# An antibody meets the DUF7349 domain

How does an antibody grip a surface that mixes small hydrophobic side chains, exposed backbone and positive charge? Covering nonpolar groups releases water, but any polar group buried along the way needs a new partner. That was the problem posed by our target, a DUF7349 domain-containing protein from Bastillevirus.

The target sequence: MLIGERVAGKVVATVLGQVTFNEKGEAEGLTDEQEQSLAHIGGFTYIAPEVKEEPKQKAAPKSKPKPAPKKGE

The starting antibody Fv: VH: QITLKESGPTLVKPTQTLTLTCTFSGFSLTDLFIGVSWIRQPPGKALEWLASIFGSDKKVYNPSLKSRLTVTKDTSKNQVVLTMTNMDPVDTATYYCARYYFGAFDYWGQGTLVTVSS VL: DIQMTQSPSSLSTSVGDRVTITCRASQDVSFFLAWYQQKPGKAPKLLIYDASTLQSGVASRFSGSGSGTDFTFTISSLQPEDVATYFCQQSLSFPWTFGQGTKLEIK

Here is the predicted structure of the unmutated complex.
């Protein structure tokens, strides 16, 4: 789940096109991989889905977006 | 080293279609964090964003010009192509391609002045 | 569309002076704001992104602040090479839009 608290209720321009955030600040209409690809954007937080049949807690999700190159490089 | 360069005609007649190519190096347009955008600047006026194409393959267009614009990419050649139909003298501007990265355009081509006149 | 309005439209000051330029968005753009420098006949150069983060290789005399609708760009001590037009740009919503620019000159 991708959370953008500062963009709750807004449609946001991203590298994936327009992304709608509901009133709770949750991104809608994205796959888990897509949400992870946006997680490094300032003000966005990725929360990994919890697996019901295997209640394992990890500090990070199973997959992460590729680290972004720094701007100006 | 990241570079972008615009190429194409510098003089077009009204009603003609403009085709511009952005050739870039130092990054790949397969990266999900990156886009290439076309931005124009009429002489002495503000910058206007035209279109973007992203590593995700998403294309987005300025709604005011959407019916006239097409953007495509060839990732094997590191090229992005802009097509703009029905050119008019008001479209006279410097056309830039620029790399989009996390909310900003961090690298720009030198720009190419396109003059539209009879 | 989100309109970006800069103030002042032009400014003439002396070397060593502190320069302040403001940018107002017609709608809340959070921190999705960048500042560019453009010299005559040249492409824009990114100075500040995410409202306040200095781009790599940019002199530390440049800074940005603000969030939401009101943003400020500052040059702490004007240098001769800073003569240029400065633009803000919002990246929250398509279409991405730029301010009309502030022309900075030295007296």
């Amino acid at each position: 789940m991708l959370i953008g608290e500062r963009v709750a209720g807004k449609v946001v321009a991203t590298v994936l096109g327009q992304v709608t955030f509901n009133e709770k600040g949750e991104a809608e209409g994205l796959t888990d991989e897509q949400e992870q690809s946006l997680a490094h954007i300032g003000g966005f937080t990725y929360i990994a889905p919890e697996v019901k049949e295997e209640p394992k807690q990890k500090a990070a999700p199973k997959s992460k977006p590729k680290p972004a190159p720094k701007k100006g490089e | 080293q990241i570079t972008l360069k615009e190429s194409g005609p510098t003089l077009v007649k009204p009603t003609q279609t403009l085709t511009l190519t952005c050739t870039f190096s130092g990054f790949s347009l397969t990266d999900l964090f990156i886009g290439v955008s076309w931005i124009r600047q009429p002489p002495g006026k503000a910058l206007e964003w035209l279109a973007s194409i992203f590593g995700s393959d998403k294309k987005v267009y300025n709604p005011s010009l959407k019916s006239r614009l097409t953007v495509t990419k060839d990732t094997s050649k590191n090229q992005v192509v802009l097509t703009m139909t029905n050119m008019d003298p008001v479209d006279t501007a410097t056309y830039y391609c620029a790399r989009y990265y996390f909310g900003a355009f961090d690298y720009w081509g030198q720009g190419t002045l396109v003059t539209v006149s009879s | 569309d989100i309109q970006m309005t800069q103030s002042p439209s032009s400014l003439s000051t002396s070397v060593g002076d502190r320069v302040t330029i403001t940018c107002r968005a017609s709608q809340d753009v959070s921190f999705f704001l960048a500042w560019y420098q453009q010299k005559p006949g040249k492409a824009p150069k990114l100075l500040i992104y995410d409202a306040s983060t200095l781009q790599s290789g940019v002199a530390s005399r440049f800074s940005g602040s603000g969030s939401g609708t009101d943003f400020t760009f500052t040059i702490s001590s004007l240098q001769p090479e800073d003569v240029a037009t400065y633009f803000c740009q919002q990246s929250l919503s398509f279409p991405w839009t730029f301010g009309q620019g502030t022309k900075l000159e030295i007296k």

Every structure and outcome here was predicted by a model, and none was measured. H: and L: mark the antibody's heavy and light chains, each numbered sequentially, and target residues carry no prefix. Each trial was ranked against the parent, the best design up to that point.

## The rim of the site and the target's tail

We began in CDR-L2 with L:Gln55→Glu, and computed binding stayed about level. The glutamine had no stable partner, whereas the glutamate formed a salt bridge with Lys64 in the target's lysine-rich tail, and the pose moved. An exposed ion pair may barely repay the water it displaces. The parent stayed.

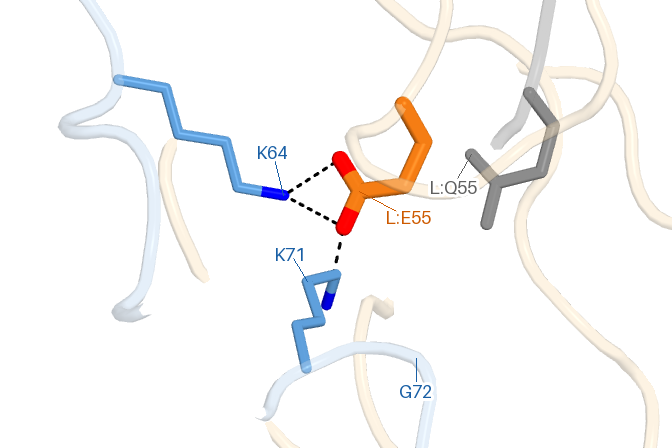
L:Gln55→Glu, with the old side chain in gray, the new one in orange, and target Lys64, Lys71 and Gly72 in blue. The close-ups each come from a single predicted structure, whose polar contacts are dashed; some don't hold up in repeat predictions, and the text doesn't count them.

In the same loop, L:Ala51→Glu scored about even with the parent and was set aside. The alanine had made no lasting contact. The glutamate paired with Arg6, and elsewhere H:Phe102 settled against Ile41, but these additions brought no evident net benefit.

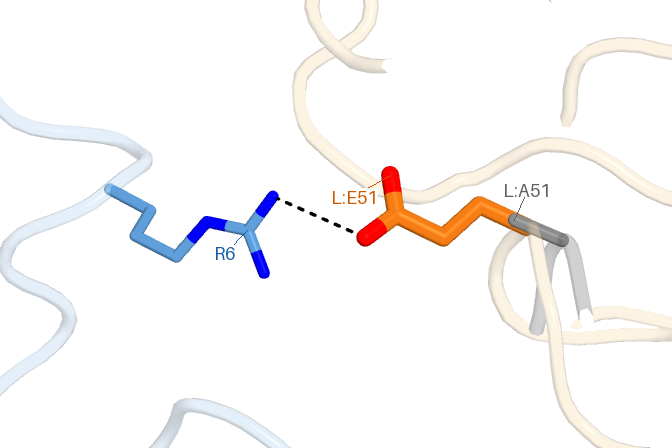
L:Ala51→Glu beside target Arg6.

For the framework mutation L:Tyr49→Arg, the predicted effect was neutral. Neither side chain engaged the target consistently, although the pose changed and H:Leu32 met Ser37 on the target's helix. The tyrosine was retained.

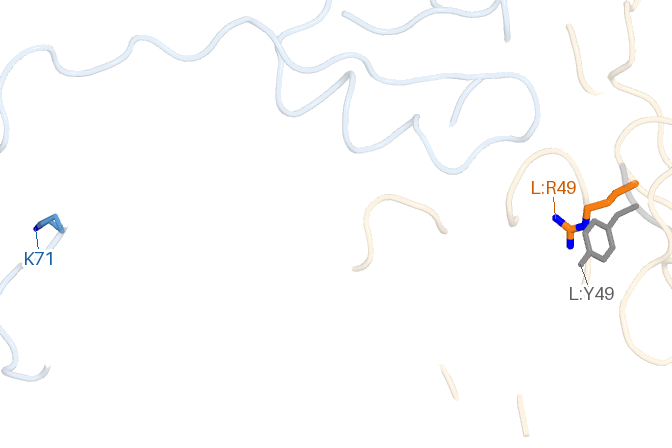
L:Tyr49→Arg, shown with target Lys71.

At the base of CDR-H3, H:Arg99→Lys left predicted affinity essentially unchanged and was not kept. The arginine had no regular target partner, and lysine preserved its charge. The variant's pose was too uncertain to interpret further.

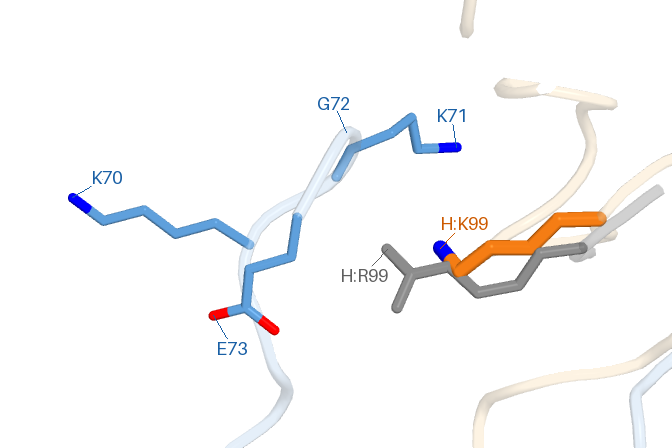
H:Arg99→Lys with target Lys70, Lys71, Gly72 and Glu73.

Further along that loop, H:Tyr101→Ala was expected neither to help nor to hurt. The pose shifted, but neither residue held on to the target, suggesting that the ring contributed little in this parent. The starting design remained in place.

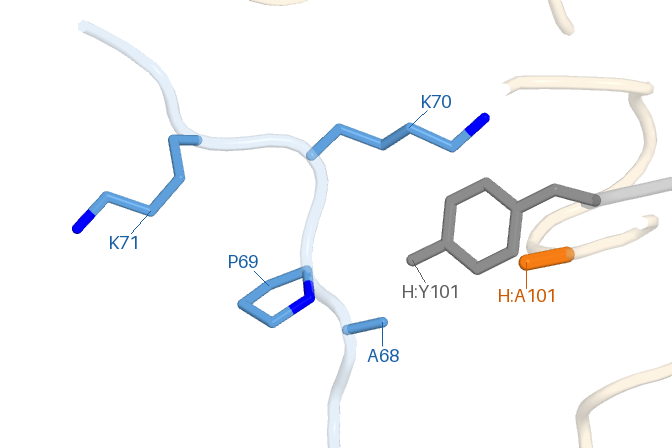
H:Tyr101→Ala with target Ala68, Pro69, Lys70 and Lys71.

## The strands and the loop around Gly42

In CDR-L3, L:Phe94→Ile sent computed binding down. The phenylalanine had lain across Ala13, Gly17 and Gln18, where small residues leave room for a flat ring to approach the backbone. A shorter, branched side chain may have covered that surface poorly, though the variant gave no reliable pose to check. Phenylalanine stayed.

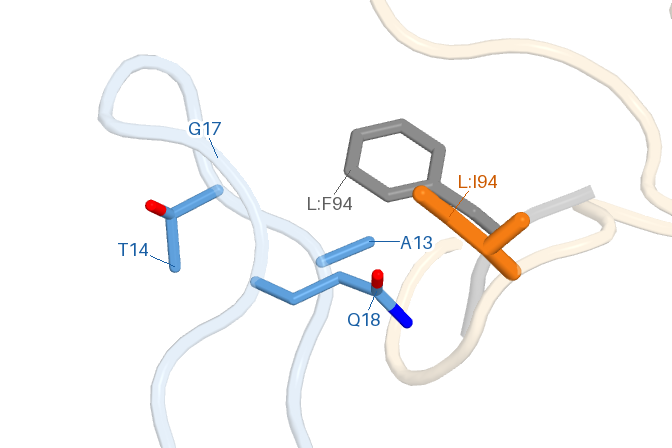
L:Phe94→Ile with target Ala13, Thr14, Gly17 and Gln18.

In CDR-L1, L:Phe31→Tyr sent computed binding up. The phenylalanine had rested against Arg6. Tyrosine preserved that contact, reached Gly42 and hydrogen-bonded to its backbone. Glycine leaves its backbone unusually accessible, so the added hydroxyl plausibly found a partner at no cost to the ring's packing. This variant became the parent.

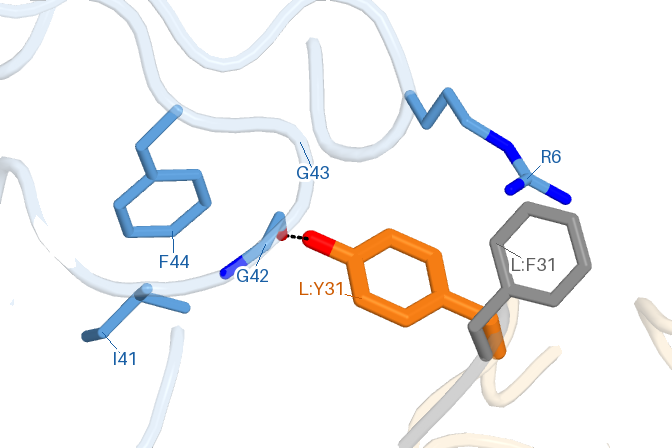
L:Phe31→Tyr with target Arg6 and the loop from Ile41 to Phe44.

Back in CDR-H3, H:Phe102→Asn scored far above the parent and was carried forward. The phenylalanine had touched Ile41 and Ala68, with its backbone hydrogen-bonded to Lys71. Asparagine sat against His40 instead. Its neighbor H:Tyr101 let go of Pro69 and Lys71, while L:Phe32 gained contact with Ile41 and L:Asp50 formed a salt bridge with Arg6. Contacts thus moved from the tail toward the folded body of the target, and better seating there may explain the gain.

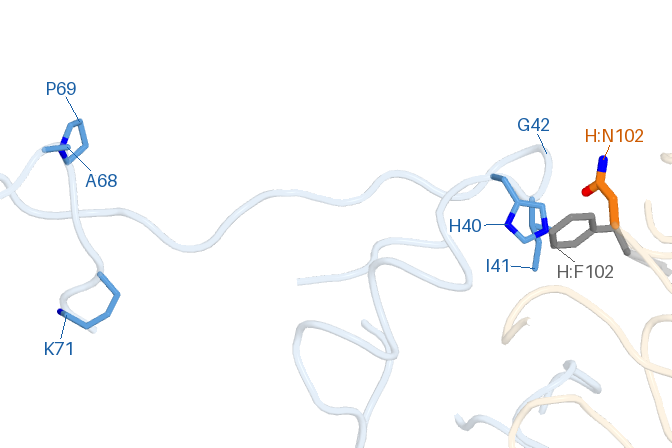
H:Phe102→Asn with target His40, Ile41, Gly42, Ala68, Pro69 and Lys71.

With L:Phe32→Leu in CDR-L1, predicted affinity increased, giving us a new parent. The ring had covered Val7, Val12, Ile41 and Phe44, whereas leucine only grazed the valines, and the bridge from L:Asp50 to Arg6 disappeared. Those losses do not explain a gain, so consider the neighbors. L:Tyr31 recovered its contact and hydrogen bond with Gly42, which had lapsed in the parent, and L:Leu92 reached Lys10. Perhaps the smaller residue gave them room to settle.

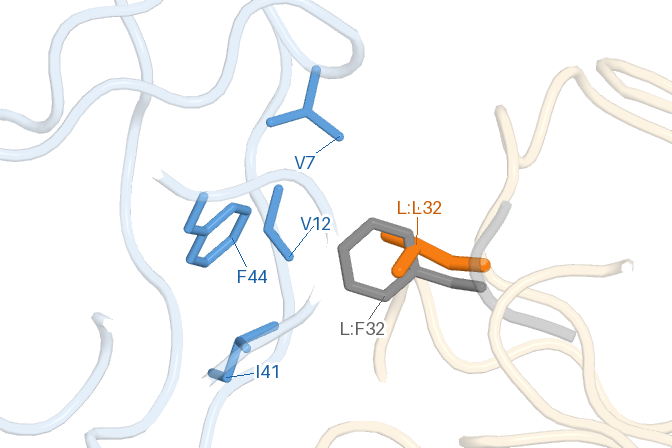
L:Phe32→Leu with target Val7, Val12, Ile41 and Phe44.

## The helix and the strand edge

The next trial combined H:Phe33→Asn + H:Asn102→Tyr, and computed binding hardly moved. In CDR-H1, H:Phe33 had contacted Ser37, His40, Pro69 and Lys70, but its replacement merely brushed Val15, Ser37 and His40. H:Asn102 had touched His40 and, in this parent, hydrogen-bonded to the Gly42 backbone. Tyrosine kept the His40 contact and traded that bond for packing against Pro69 and Lys71, with a backbone hydrogen bond to the latter. The mutations may have offset each other, so we cannot conclude that a ring here, or contact with the tail, is always costly. Neither was kept.

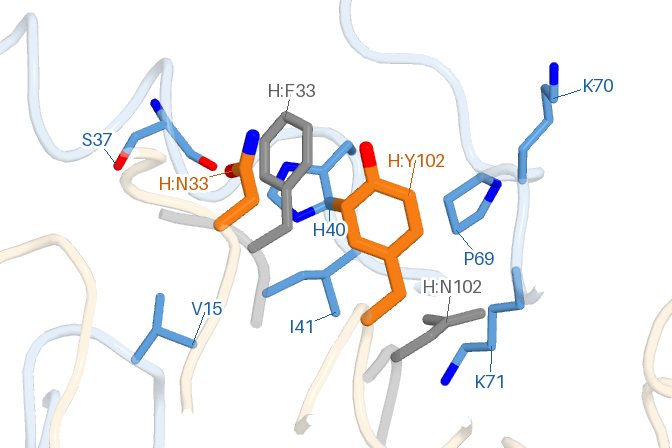
H:Phe33→Asn + H:Asn102→Tyr with target Val15, Ser37, His40, Ile41 and Pro69 to Lys71.

For L:Leu92→Asp in CDR-L3, the predicted effect was strongly negative. Leucine had leaned on Lys10 and Val12 while its backbone hydrogen-bonded to that of Ala13. Aspartate kept this bond and formed a salt bridge with Lys10, but gave up the packing. The pose moved, L:Asp28 lost its own bridge to Lys10, and H:Phe33 left Ser37. Apparently the antibody had sacrificed hydrophobic cover merely to exchange one ion pair for another. Leucine stayed.

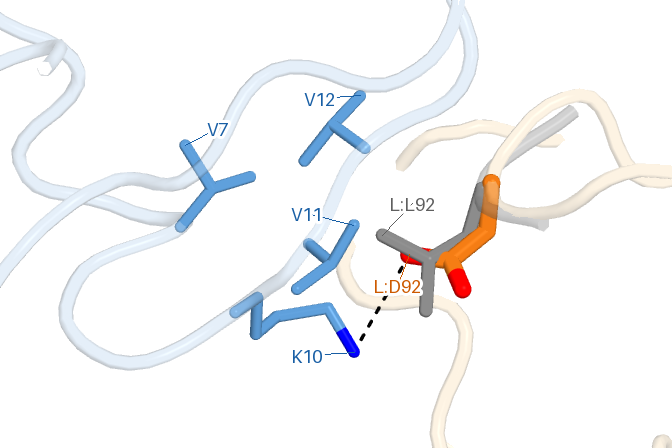
L:Leu92→Asp with target Val7, Lys10, Val11 and Val12.

## Around Val15, Ile41 and Arg6

Together, H:Ile34→Asn + H:Gly103→Met were expected to help, and both entered the parent. In CDR-H1, the isoleucine had only skimmed Val15 and Gly72, and the asparagine remained in faint contact with Val15. In CDR-H3, the glycine had no consistent partner, whereas methionine reached Ile41. Elsewhere, H:Phe33 lost contact with Ser37. A flexible nonpolar chain against isoleucine is a plausible source of the gain, but neither mutation was tried alone, so the credit belongs to the pair.

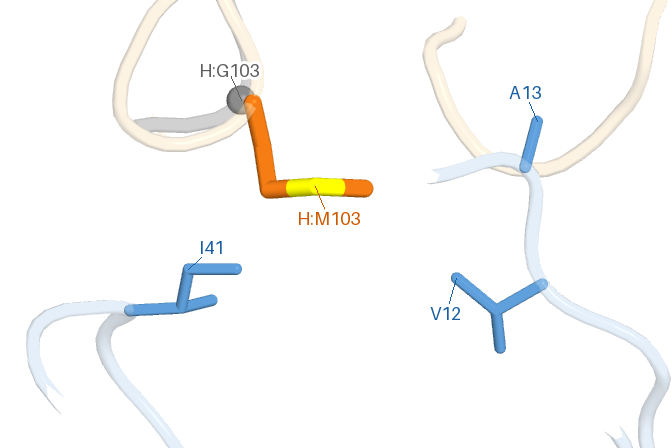
H:Gly103→Met with target Val12, Ala13 and Ile41.

With H:Phe54→Gln + H:Met103→Trp, predicted affinity decreased sharply. In CDR-H2, glutamine still met Val15, as phenylalanine had. Tryptophan extended beyond methionine's Ile41 contact to Val12 and Phe44, and hydrogen-bonded to the Gly42 backbone. H:Asn102 also bonded to that backbone but left His40, which H:Phe33 picked up, and H:Leu32 lost Glu33. A polar amide may have been a poor cover for Val15, or the bulky indole may have displaced its neighbors. The trial could not separate these possibilities, and the parent stood.

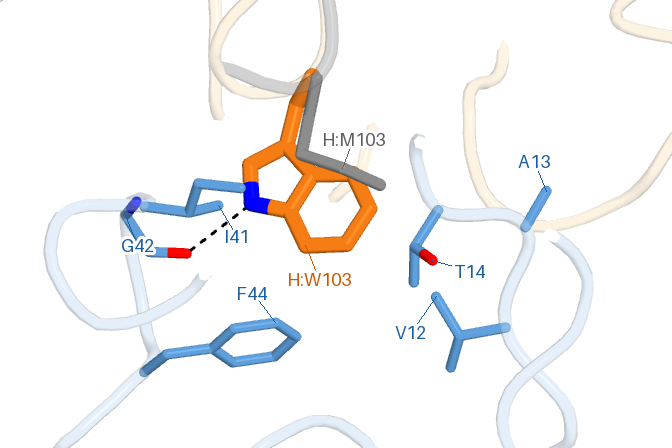
H:Met103→Trp, with the parent overlaid on the new pose, among target Val12, Ala13, Thr14, Ile41, Gly42 and Phe44.

The combination H:Phe54→Tyr + H:Asn102→Ile scored below the parent and was dropped. Tyrosine maintained the contact with Val15, but nearby H:Ser56 lost its hydrogen bond to that residue's backbone. Isoleucine scarcely reached His40, where asparagine had been well seated, and H:Phe33 gained Pro69 in the tail. Either the missing bond or the looser fit at His40 could account for the decline.

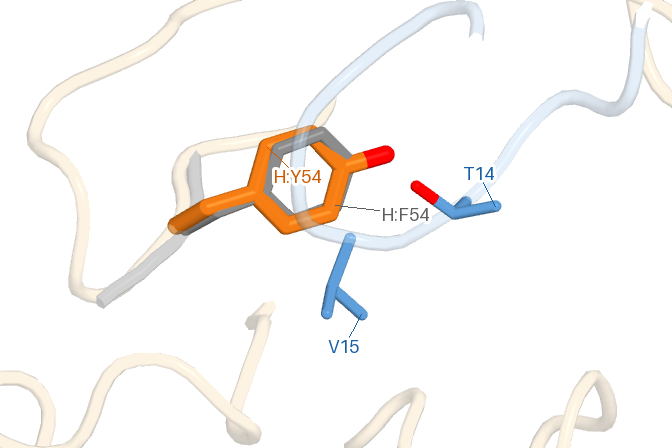
H:Phe54→Tyr beside target Thr14 and Val15, with the parent overlaid on the new pose.

With H:Tyr101→Leu + L:Tyr31→Glu, computed binding went down. H:Tyr101 had by now come to rest on His40, which leucine touched only lightly, and H:Asn102 switched from packing against that histidine to hydrogen-bonding with it. On the light chain, glutamate stayed against Arg6 and added a salt bridge, but lost the tyrosine's contact and hydrogen bond with Gly42. The new polar contacts seemingly could not replace what the rings had supplied, although the cost of each mutation remained unknown. Neither was kept.

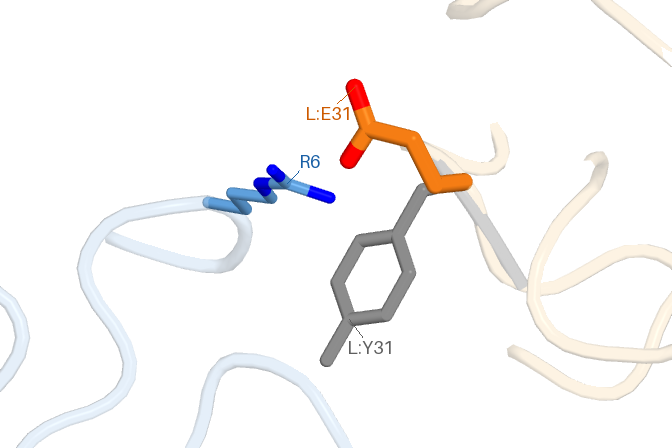
L:Tyr31→Glu beside target Arg6, with the parent overlaid on the new pose.

## The interface as a whole

The best design of the series carried L:Phe31→Tyr + L:Phe32→Leu + H:Ile34→Asn + H:Phe102→Asn + H:Gly103→Met. It scored far above the start, and its interface was predicted with confidence.

Its sequence: VH: QITLKESGPTLVKPTQTLTLTCTFSGFSLTDLFNGVSWIRQPPGKALEWLASIFGSDKKVYNPSLKSRLTVTKDTSKNQVVLTMTNMDPVDTATYYCARYYNMAFDYWGQGTLVTVSS VL: DIQMTQSPSSLSTSVGDRVTITCRASQDVSYLLAWYQQKPGKAPKLLIYDASTLQSGVASRFSGSGSGTDFTFTISSLQPEDVATYFCQQSLSFPWTFGQGTKLEIK

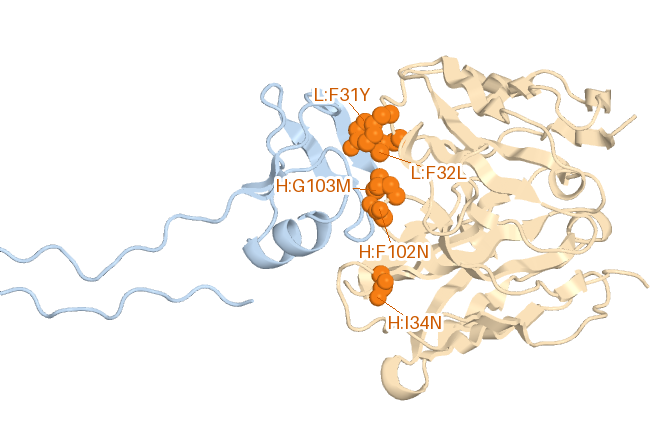
The final complex, with the target in pale blue, the antibody in pale orange, and side chains that differ from the start as orange spheres.

So what does this target want from a binder? Along its strands, the predictions favored nonpolar cover: L:Leu92 over Lys10 and Val12, with its backbone bonded to Ala13, and the rings of L:Phe94 and L:Trp96 against Ala13. At Val15, the favored design placed the aromatics H:Phe54 and H:Tyr100, with H:Ser56 bonding to the backbone.

Around the loop from His40 to Gly42, the predictions favored tyrosine at L:31, spanning Arg6 and Gly42, leucine over phenylalanine at L:32, and asparagine over phenylalanine at H:102, which shared His40 with H:Tyr101. The flexible H:Met103 against Ile41 was favored in company with H:Asn34. At the edges, H:Leu32 lay on the helix, L:Asp28 paired with Lys10 and L:Ser30 bonded to the Arg6 backbone, though no trial varied those positions.

The predictions argued against isoleucine at L:94, aspartate at L:92, and the paired mutations that replaced H:Phe54 or L:Tyr31. They also gave no reason to chase the target's positive charges. New salt bridges were neutral at the rim, and where they came at the expense of existing packing, predicted affinity fell.